# Reading a minibinder interface on a bacterial Ig-like domain

The surface this binder covers is made mostly of β-strands, with aromatic and aliphatic side chains set among polar ones and loops around the edges. It belongs to a bacterial Ig-like domain-containing protein from an unclassified member of the Acidobacteriota. The binder, a 70-residue miniprotein, pairs its second strand with one of the target's, while its first strand, its loops and a helix touch the surrounding surface.

Target sequence: MVYTIYYRGEGEKNWKLLKDKVEQKFYSWDTTTMPDGAYYLKIGASDAPSNPPEDALTAERETDRFEVDNSPPVVENLRAEAASPDVRARFDARDSSSNIVRAEYSLDAGDWTALFPVGRLADSPQLSYEVYLRGLAVGEHTLAVRVFDRFDNGATAKVTFGVPPKKR

Starting binder: QPPFEIGVMLFRYRDRRGRLHYLSFPPPADDPDAPEELEDFIGRLTPEEFEALPEEFREAFRRALEELRR

The two are predicted to dock like this:
């Protein structure tokens, strides 16, 4: 059995060759070179290697629609502001290809703590996040945030801010 | 004689560099008991065929199978 693998993007008419002369019962496609979007595969099979050409059989099968998303989400407007007696950190996250499903923060290289969005959930192309940082020591601090989409693509951003000494 | 036909199954996984793959499996043609599920298809591979599968796929498949069973 010999296989030929074709692909096309959703909305395209023509099948394009991905790989021919596949003799294994599987084919692994690295999608990192492909634009984000929806695709189909078509698998052509022939038993010609085992049969004379005049008796050889062929078949084709298309897959269901599947998605490729290799684009990381984007973290925007990460900032830390005084919110006496605490610090308020805020940022937005968006993803052009899929939903944001997880967000976390780390203060001063500490453990990652889960964040949940403020405002609209699940259906929004952009989510907003807010955290109050309490009990901070005087001096410089670094807040890191990271977000992930449904395909586990991730993005990280950081902000550095100071906590001033107590006024006399 | 039975008609010649194939199925196809897809499994999404990441390799060790974090790159997304879709692994496609055409089931055997003309098998009256052709598997309709990925676990049955994988179970019919010879040891040599199974070892030819990418290791990262095999790890992801085992995790997925454990989740399905309990």
């Amino acid at each position: 059995m010999v296989y030929t693998i074709y692909y096309r993007g959703e909305g395209e008419k023509n099948w394009k060759l991905l790989k021919d002369k596949v003799e294994q019962k599987f084919y692994s496609w690295d999608t990192t070179t492909m634009p984000d979007g929806a695709y189909y595969l078509k698998i052509g099979a022939s038993d010609a290697p085992s049969n004379p050409p005049e008796d050889a059989l062929t078949a084709e099968r298309e897959t269901d629609r599947f998605e490729v998303d290799n684009s990381p989400p984007v973290v925007e407007n990460l900032r830390a502001e005084a919110a006496s007696p605490d610090v308020r950190a805020r940022f937005d996250a968006r993803d052009s290809s899929s939903n944001i499903v997880r967000a976390e923060y780390s203060l001063d290289a500490g453990d990652w703590t889960a964040l949940f969005p403020v405002g609209r959930l699940a259906d929004s192309p952009q989510l907003s996040y807010e955290v109050y940082l309490r009990g901070l020591a005087v001096g410089e601090h670094t807040l890191a945030v990271r977000v992930f989409d449904r395909f586990d693509n991730g993005a990280t951003a950081k902000v550095t801010f100071g906590v001033p000494p107590k006024k006399r | 004689q039975p008609p010649f036909e194939i199925g196809v199954m897809l499994f999404r996984y990441r390799d060790r560099r974090g790159r997304l793959h879709y692994l496609s499996f055409p089931p055997p043609a003309d098998d009256p008991d052709a598997p309709e599920e990925l676990e049955d298809f994988i179970g019919r591979l010879t040891p040599e065929e199974f070892e030819a599968l990418p290791e990262e796929f095999r790890e992801a498949f085992r995790r997925a199978l454990e989740e399905l069973r309990r």

Every structure and binding effect described here is a computed prediction, not a measurement. Each variant carries one mutation in the binder and is compared with the running best, which at first is the starting design.

## 1. Leu10Trp

Leu10Trp is predicted to be severely detrimental to binding. In the starting design, Leu10 extends from the binder's first strand to rest against the target's Thr63 and Phe66. With tryptophan there, the binder has no reliable placement on the target. The indole may be too bulky for the space, though there are no trustworthy new contacts to confirm it.

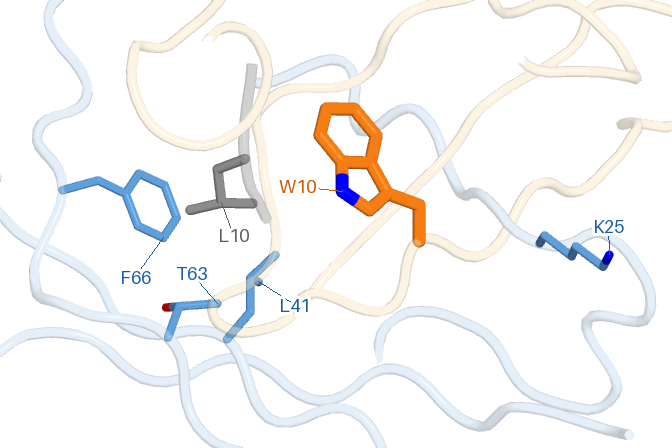
Leu10Trp laid onto the earlier design's pose near target Thr63 and Phe66, with the old side chain gray, the new one orange and target residues blue. Dashes in these pictures mark polar contacts in a single prediction; the text follows the consensus of the predictions, so the two can differ.

## 2. Tyr22Phe

Carrying Tyr22Phe, the modelled complex appears less stable than the running best. Tyr22, on the binder's second strand, pairs backbones with the target's Trp29, lies against Phe66 and Glu67, and hydrogen-bonds to the backbone of Glu67. Phenylalanine only grazes the target's Tyr27 and Trp29. Since the two side chains differ by just a hydroxyl, that group probably helps hold the ring and its strand in place.

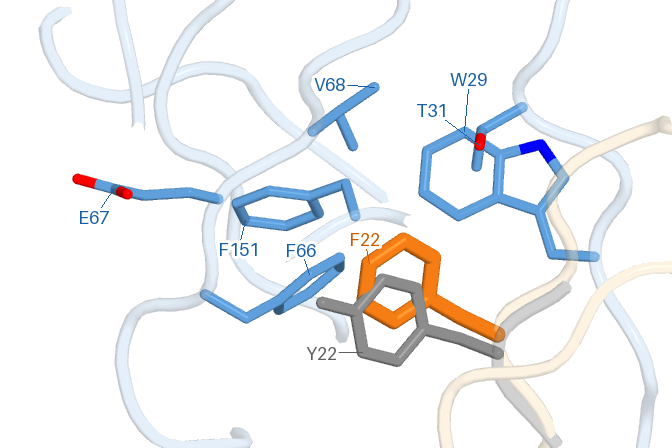
Tyr22Phe, shown with target residues including Trp29, Phe66 and Glu67.

## 3. Leu10Ala

The binder with Leu10Ala is expected to bind far less avidly than the running best. Alanine offers only a methyl group where leucine reached the target's Thr63 and Phe66, and again no dependable binding arrangement emerges. With both a larger and a smaller residue faring badly, this spot seems to need a hydrophobic side chain close to leucine's size.

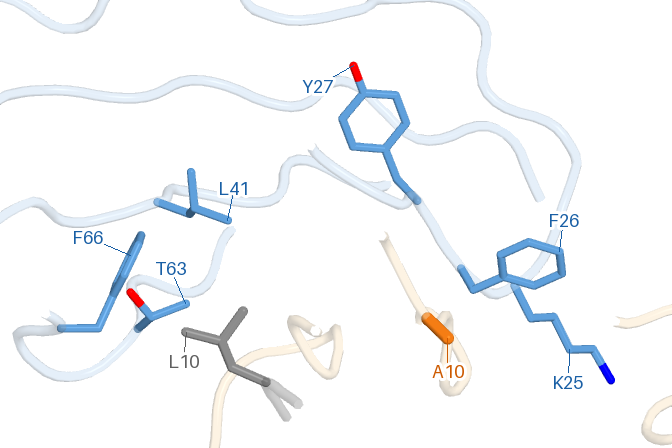
Leu10Ala laid onto the earlier design's pose, near target Leu41, Thr63 and Phe66.

## 4. Glu49Pro

Set against the running best, Glu49Pro is predicted to underperform by a wide margin. Glu49, in the binder's second helix, leans on the target's Lys25 and forms a salt bridge with it. The proline variant cannot be placed with any certainty. Proline removes the charge and also tends to disrupt helices, so either effect could be responsible.

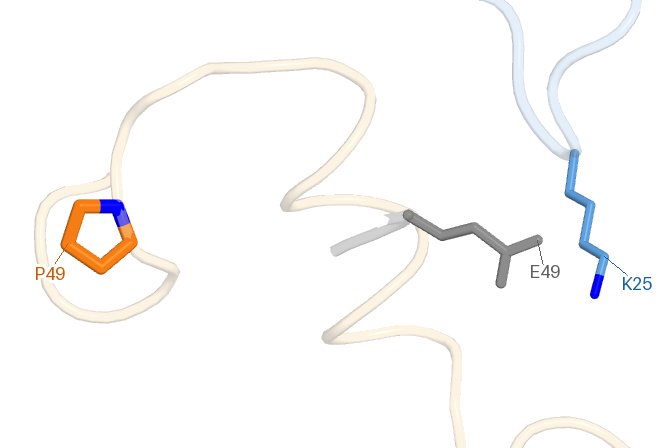
Glu49Pro laid onto the earlier design's pose, beside target Lys25.

## 5. Arg14Gln

Arg14Gln appears highly detrimental to predicted binding. From the binder's first strand, Arg14 hydrogen-bonds to the target's Asn153 and to the backbone of Phe151. Glutamine leaves the position of the whole binder uncertain. It can still donate hydrogen bonds, but it is shorter and neutral, which suggests that reach or positive charge matters beside the target's acidic Asp152.

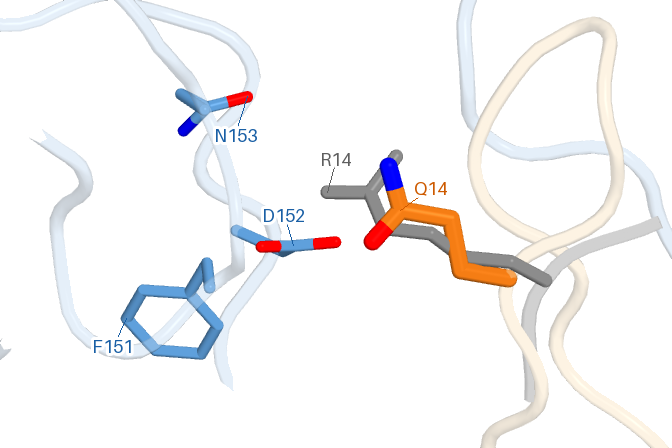
Arg14Gln, shown with target Phe151, Asp152 and Asn153.

## 6. Leu23Phe

With Leu23Phe, the computed complex appears about as stable as the running best. Either side chain projects from the binder's second strand onto the target's Phe26 and Ser28. Elsewhere, the binder's Phe41 gains contact with target Lys25 and Phe26, while its Arg19 no longer rests against target Asp30. There seems to be room for a ring here but no net reward, and leucine stays.

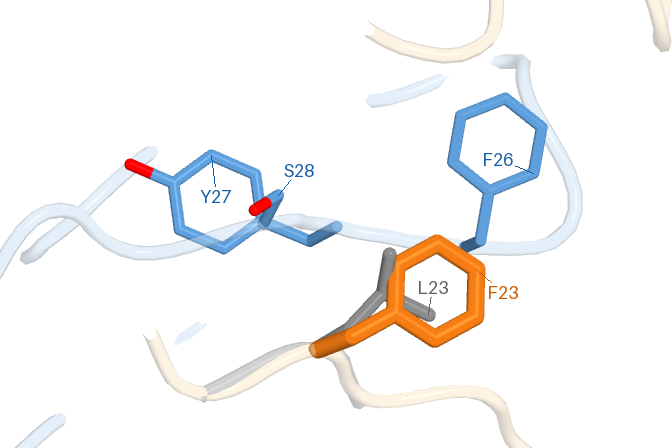
Leu23Phe, shown with target Phe26, Tyr27 and Ser28.

## 7. Gly7Leu

The Gly7Leu binder is predicted to bind less avidly than the running best. Gly7 sits in a binder loop and only brushes the target's Arg61, as does the leucine that replaces it. The contacts therefore do not explain the loss. One possibility is that the loop needs a backbone shape that glycine adopts more easily.

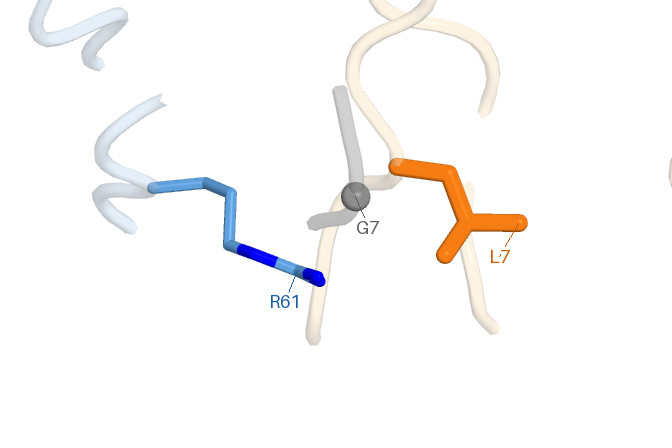
Gly7Leu, shown with target Arg61.

## 8. Leu53Met

In the predictions, Leu53Met roughly matches the running best. Leu53 lies in a binder loop and touches the ring of the target's Phe26, and methionine does the same. One flexible hydrophobic side chain apparently stands in for another of similar size. The starting design remains the running best.

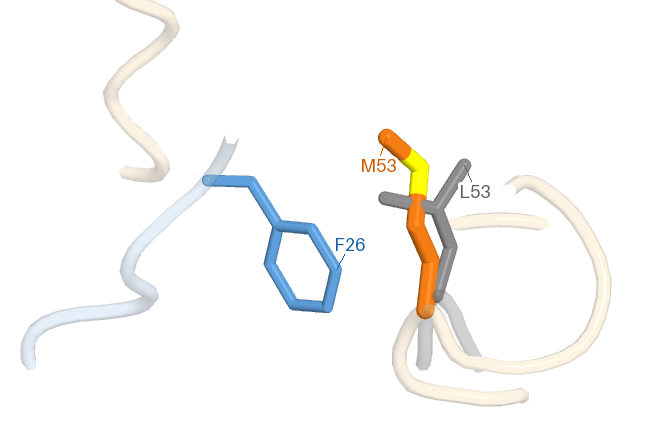
Leu53Met, shown with target Phe26.

## 9. Ser24Ile

Ser24Ile is predicted to benefit binding. Ser24, on the binder's second strand, pairs backbones with the target's Tyr27 and makes a further hydrogen bond to that residue's backbone. Isoleucine gives up the extra bond but keeps the pairing, and it nestles against the target's Ile5, Trp29 and Leu41. Covering this hydrophobic patch is probably worth more than the lost polar contact, and β-branched residues also suit strands.

The binder's Tyr22 now leans on target Trp29 and Thr31 too, while its Phe4 loses touch with target Met1, Ala45 and Leu57. Ser24Ile is carried forward into the new running best.

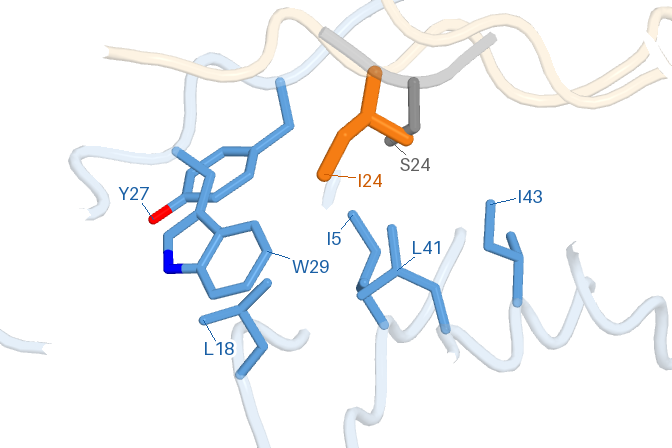
Ser24Ile, shown with target residues including Ile5, Tyr27, Trp29 and Leu41.

## 10. Pro26His

Carrying Pro26His, the modelled complex appears more stable than the running best. Pro26, in the loop just past the binder's second strand, touches only the target's Tyr3 in the running best. Histidine lies against target Tyr3, Lys25, Phe26 and Ile43, and it hydrogen-bonds to the backbone of Gln24, Lys25 and Phe26. The bonding with Lys25 includes a backbone-to-backbone link.

Proline has no hydrogen to donate, whereas histidine offers both a backbone NH and a polar ring, which likely suits this exposed stretch of target backbone. The binder's Phe4 also regains its lost contacts. Pro26His joins Ser24Ile in the running best.

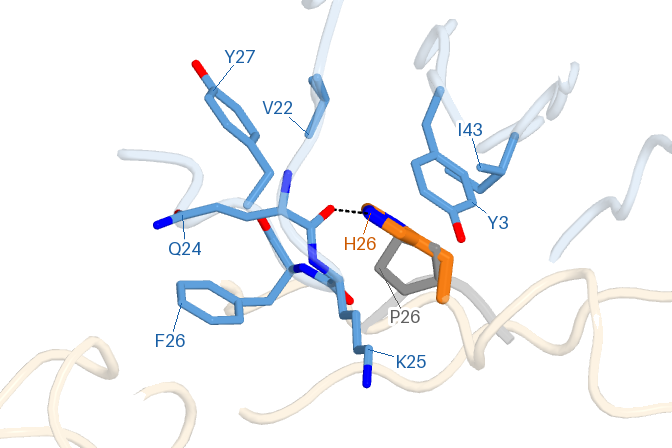
Pro26His, shown with target residues including Tyr3, Gln24, Lys25 and Phe26.

## 11. Arg14Lys

The binder with Arg14Lys is expected to bind about as avidly as the running best. By now, the binder's Arg14 forms a salt bridge with target Asp152 and hydrogen-bonds to Asn153 and the backbone of Phe151 and Asp152. Lysine keeps only the bond to Asn153 and rests against Asp152. The binder's Arg19 and Tyr22 also lose side-chain packing with target Asp30 and Trp29, respectively.

Lysine is tolerated where glutamine was not, so a long, positive side chain may matter more than the exact bonds, although the two were tried in different backgrounds. Arginine stays.

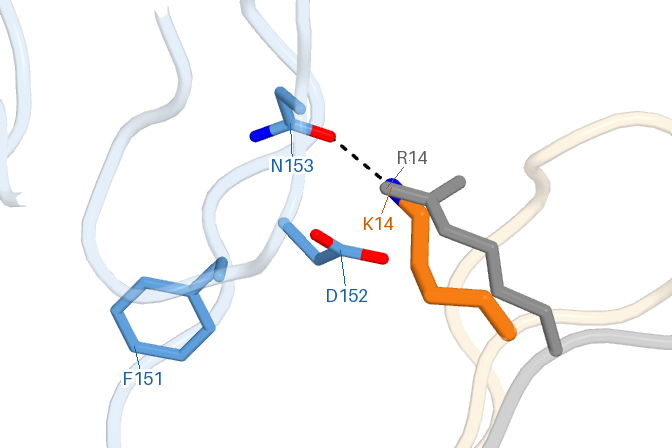
Arg14Lys, shown with target Phe151, Asp152 and Asn153.

## 12. Arg12Tyr

Arg12Tyr is predicted to fall far short of the running best. Arg12, on the binder's first strand, lies against the target's Phe151. With tyrosine, the binder docks differently: Tyr12 touches target Phe26, Tyr27 and Ser28 and pairs backbones with Tyr27 and Trp29. Those pairing partners previously belonged to the binder's second strand, so the new contacts replace the original arrangement instead of adding to it.

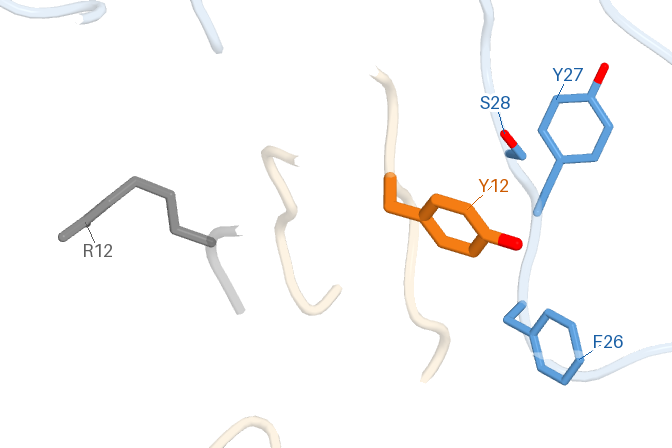
Arg12Tyr, with the old binder laid onto the new pose, near target Phe26, Tyr27 and Ser28.

## 13. Leu53Met

Leu53Met, now tried alongside Ile24 and His26, appears inconsequential for predicted binding. Methionine again takes over leucine's contact with the target's Phe26. The binder's Pro27 picks up target Lys25, while its Ile6 loses Glu60, its Arg14 loses the salt bridge to Asp152, and its His26 loses the bond to the Gln24 backbone. These shifts have little net effect, and leucine is retained.

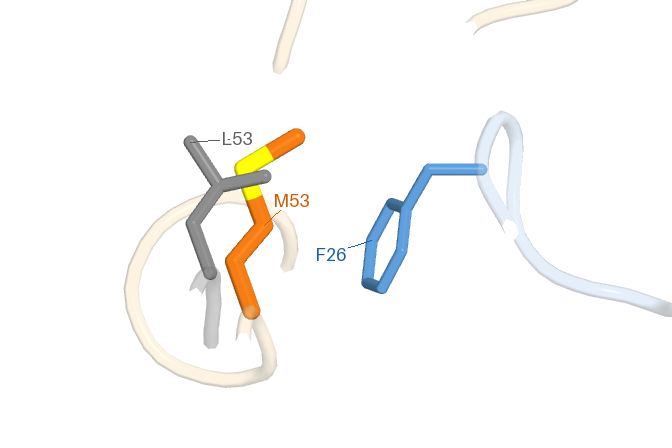
Leu53Met in the updated binder, shown with target Phe26.

## 14. Ile6Asp

With Ile6Asp, the computed complex appears about as stable as the running best. Ile6, in the binder's N-terminal loop, spreads over the target's Ile43, Ala45, Ala59, Glu60 and Arg61, with a backbone hydrogen bond to Arg61. Aspartate makes no lasting contact, and the binder's Phe4 also leaves target Met1, Ala45 and Leu57.

The contacts alone would suggest a loss. Its absence hints that this end of the binder contributes less than its footprint implies. The mutation is not kept.

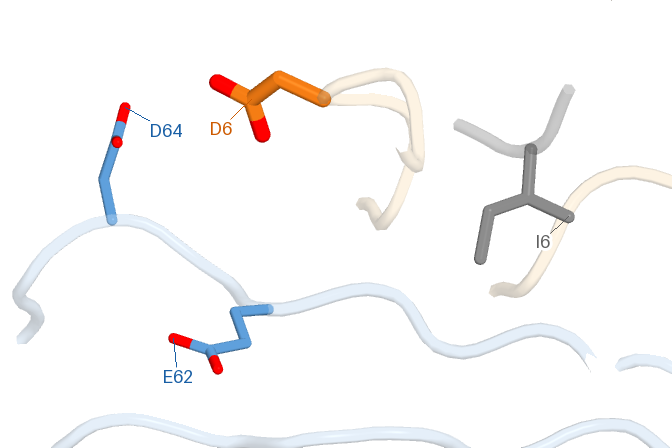
Ile6Asp, with the old binder laid onto the new pose, near target Glu62 and Asp64.

## 15. Arg12Met

The Arg12Met binder is predicted to bind far less avidly than the running best. Methionine might seem able to mimic the way arginine's long side chain lies on the target's Phe151, yet no credible docking results. Both replacements here remove the guanidinium group, so its charge or hydrogen bonding may be needed, perhaps within the binder itself. The Phe151 contact alone does not account for so large an effect.

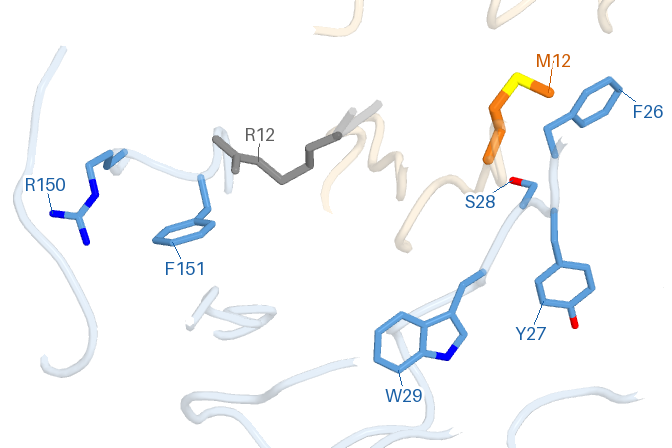
Arg12Met laid onto the earlier design's pose, with target residues including Trp29, Arg150 and Phe151.

## 16. Leu53Phe

Leu53Phe is predicted to perform on a par with the running best. Phenylalanine keeps leucine's contact with the target's Phe26, and the binder's Pro54 now reaches that ring too. In exchange, the binder's Phe25, His26 and Glu49 lose packing with target Phe26, Ile43 and Lys25, respectively. The larger side chain seems to redistribute contacts without improving them, so leucine stays.

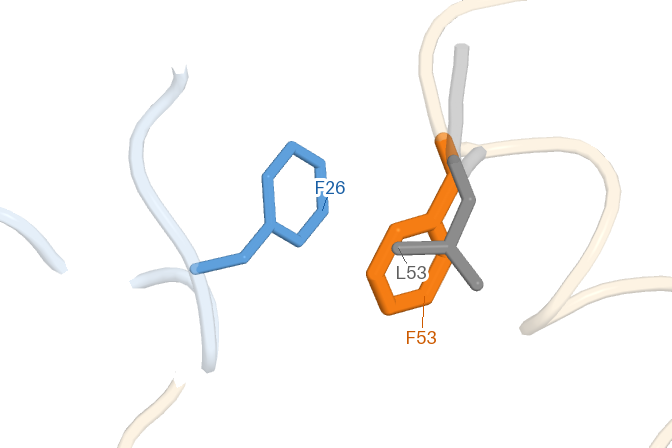
Leu53Phe, shown with target Phe26.

## 17. Phe4Val

Phe4Val appears to make little difference to modelled binding. The binder's Phe4 covers the target's Met1, Ala45, Leu57, Thr58 and Ala59, whereas valine holds no persistent contact. The binder's Arg14 also loses its salt bridge to target Asp152, and its Arg19 stops resting on target Asp30. As with Ile6Asp, the N-terminal loop seems able to let go at little cost. Phenylalanine is retained.

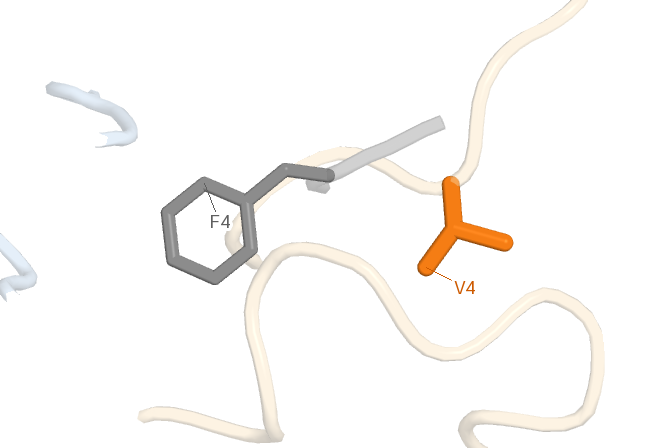
Phe4Val, with the old binder laid onto the new pose and no target residue close enough to be drawn.

## 18. Leu23Ile

Carrying Leu23Ile, the complex is predicted to be more stable than the running best. Isoleucine touches the same target residues as leucine, Phe26 and Ser28. Nearby, the binder's His26 gains a hydrogen bond to target Tyr3 but loses its backbone pairing with Lys25, and its Pro54 reaches target Phe26. The binder's Tyr22 and Ile24 lose packing with target Thr31 and Trp29, respectively.

These trades do not clearly explain the gain. Isoleucine's β-branching may steady the second strand, a property that leucine and phenylalanine both lack. The mutation is kept.

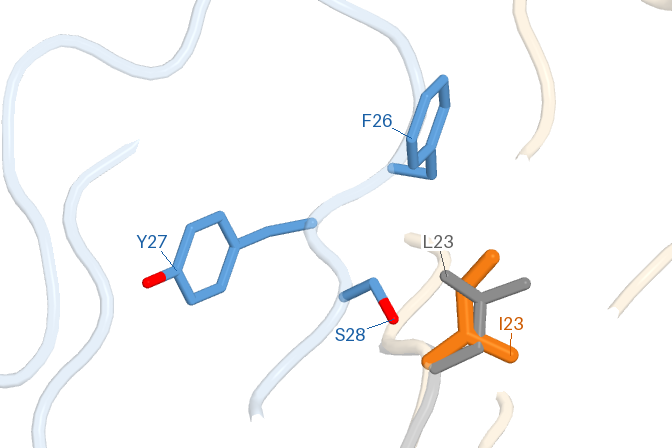
Leu23Ile, shown with target Phe26, Tyr27 and Ser28.

## What this target wants from a binder

The best design overall combines Ser24Ile, Pro26His and Leu23Ile. It is predicted to bind far better than the starting design, with a confidently modelled interface.

Final binder: QPPFEIGVMLFRYRDRRGRLHYIIFHPPADDPDAPEELEDFIGRLTPEEFEALPEEFREAFRRALEELRR

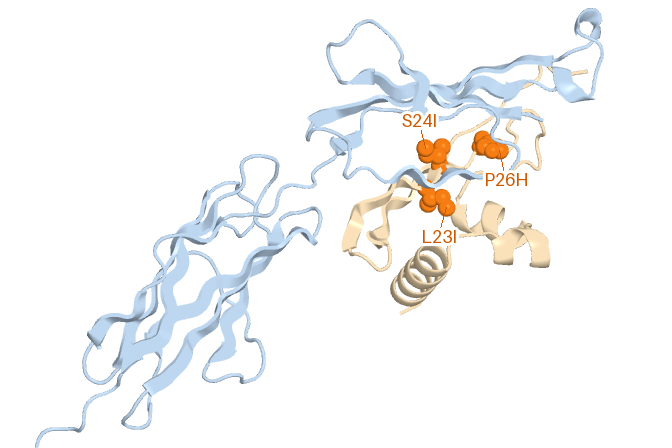
The whole final complex, with the target pale blue, the binder pale orange and the side chains that differ from the start as orange spheres.

The predictions favor an interface built on the binder's second strand, paired with the target's Tyr27, Trp29 and Thr31. Along that strand, they favor tyrosine at 22 to reach the backbone of target Glu67, isoleucine at 23 against Phe26 and Ser28, and isoleucine at 24 to cover Ile5, Leu41 and Ile43. Just beyond it, they prefer histidine to proline at 26, where it can hydrogen-bond to target Tyr3 and the nearby backbone.

On the binder's first strand, they favor a leucine-sized hydrophobe at 10 against target Phe66, arginine at 12 beside Phe151, and a long, positive side chain at 14 near Asp152 and Asn153. Binder position 53 accepts leucine, methionine or phenylalanine against target Phe26, and positions 4 and 6 each tolerate a mutation that gives up their contacts.

The predictions argue against making Leu10 much larger or smaller, removing the charge at 12 or 14, dropping the hydroxyl of Tyr22, replacing Gly7 with leucine, or putting proline at 49, where a helical glutamate meets the target's Lys25.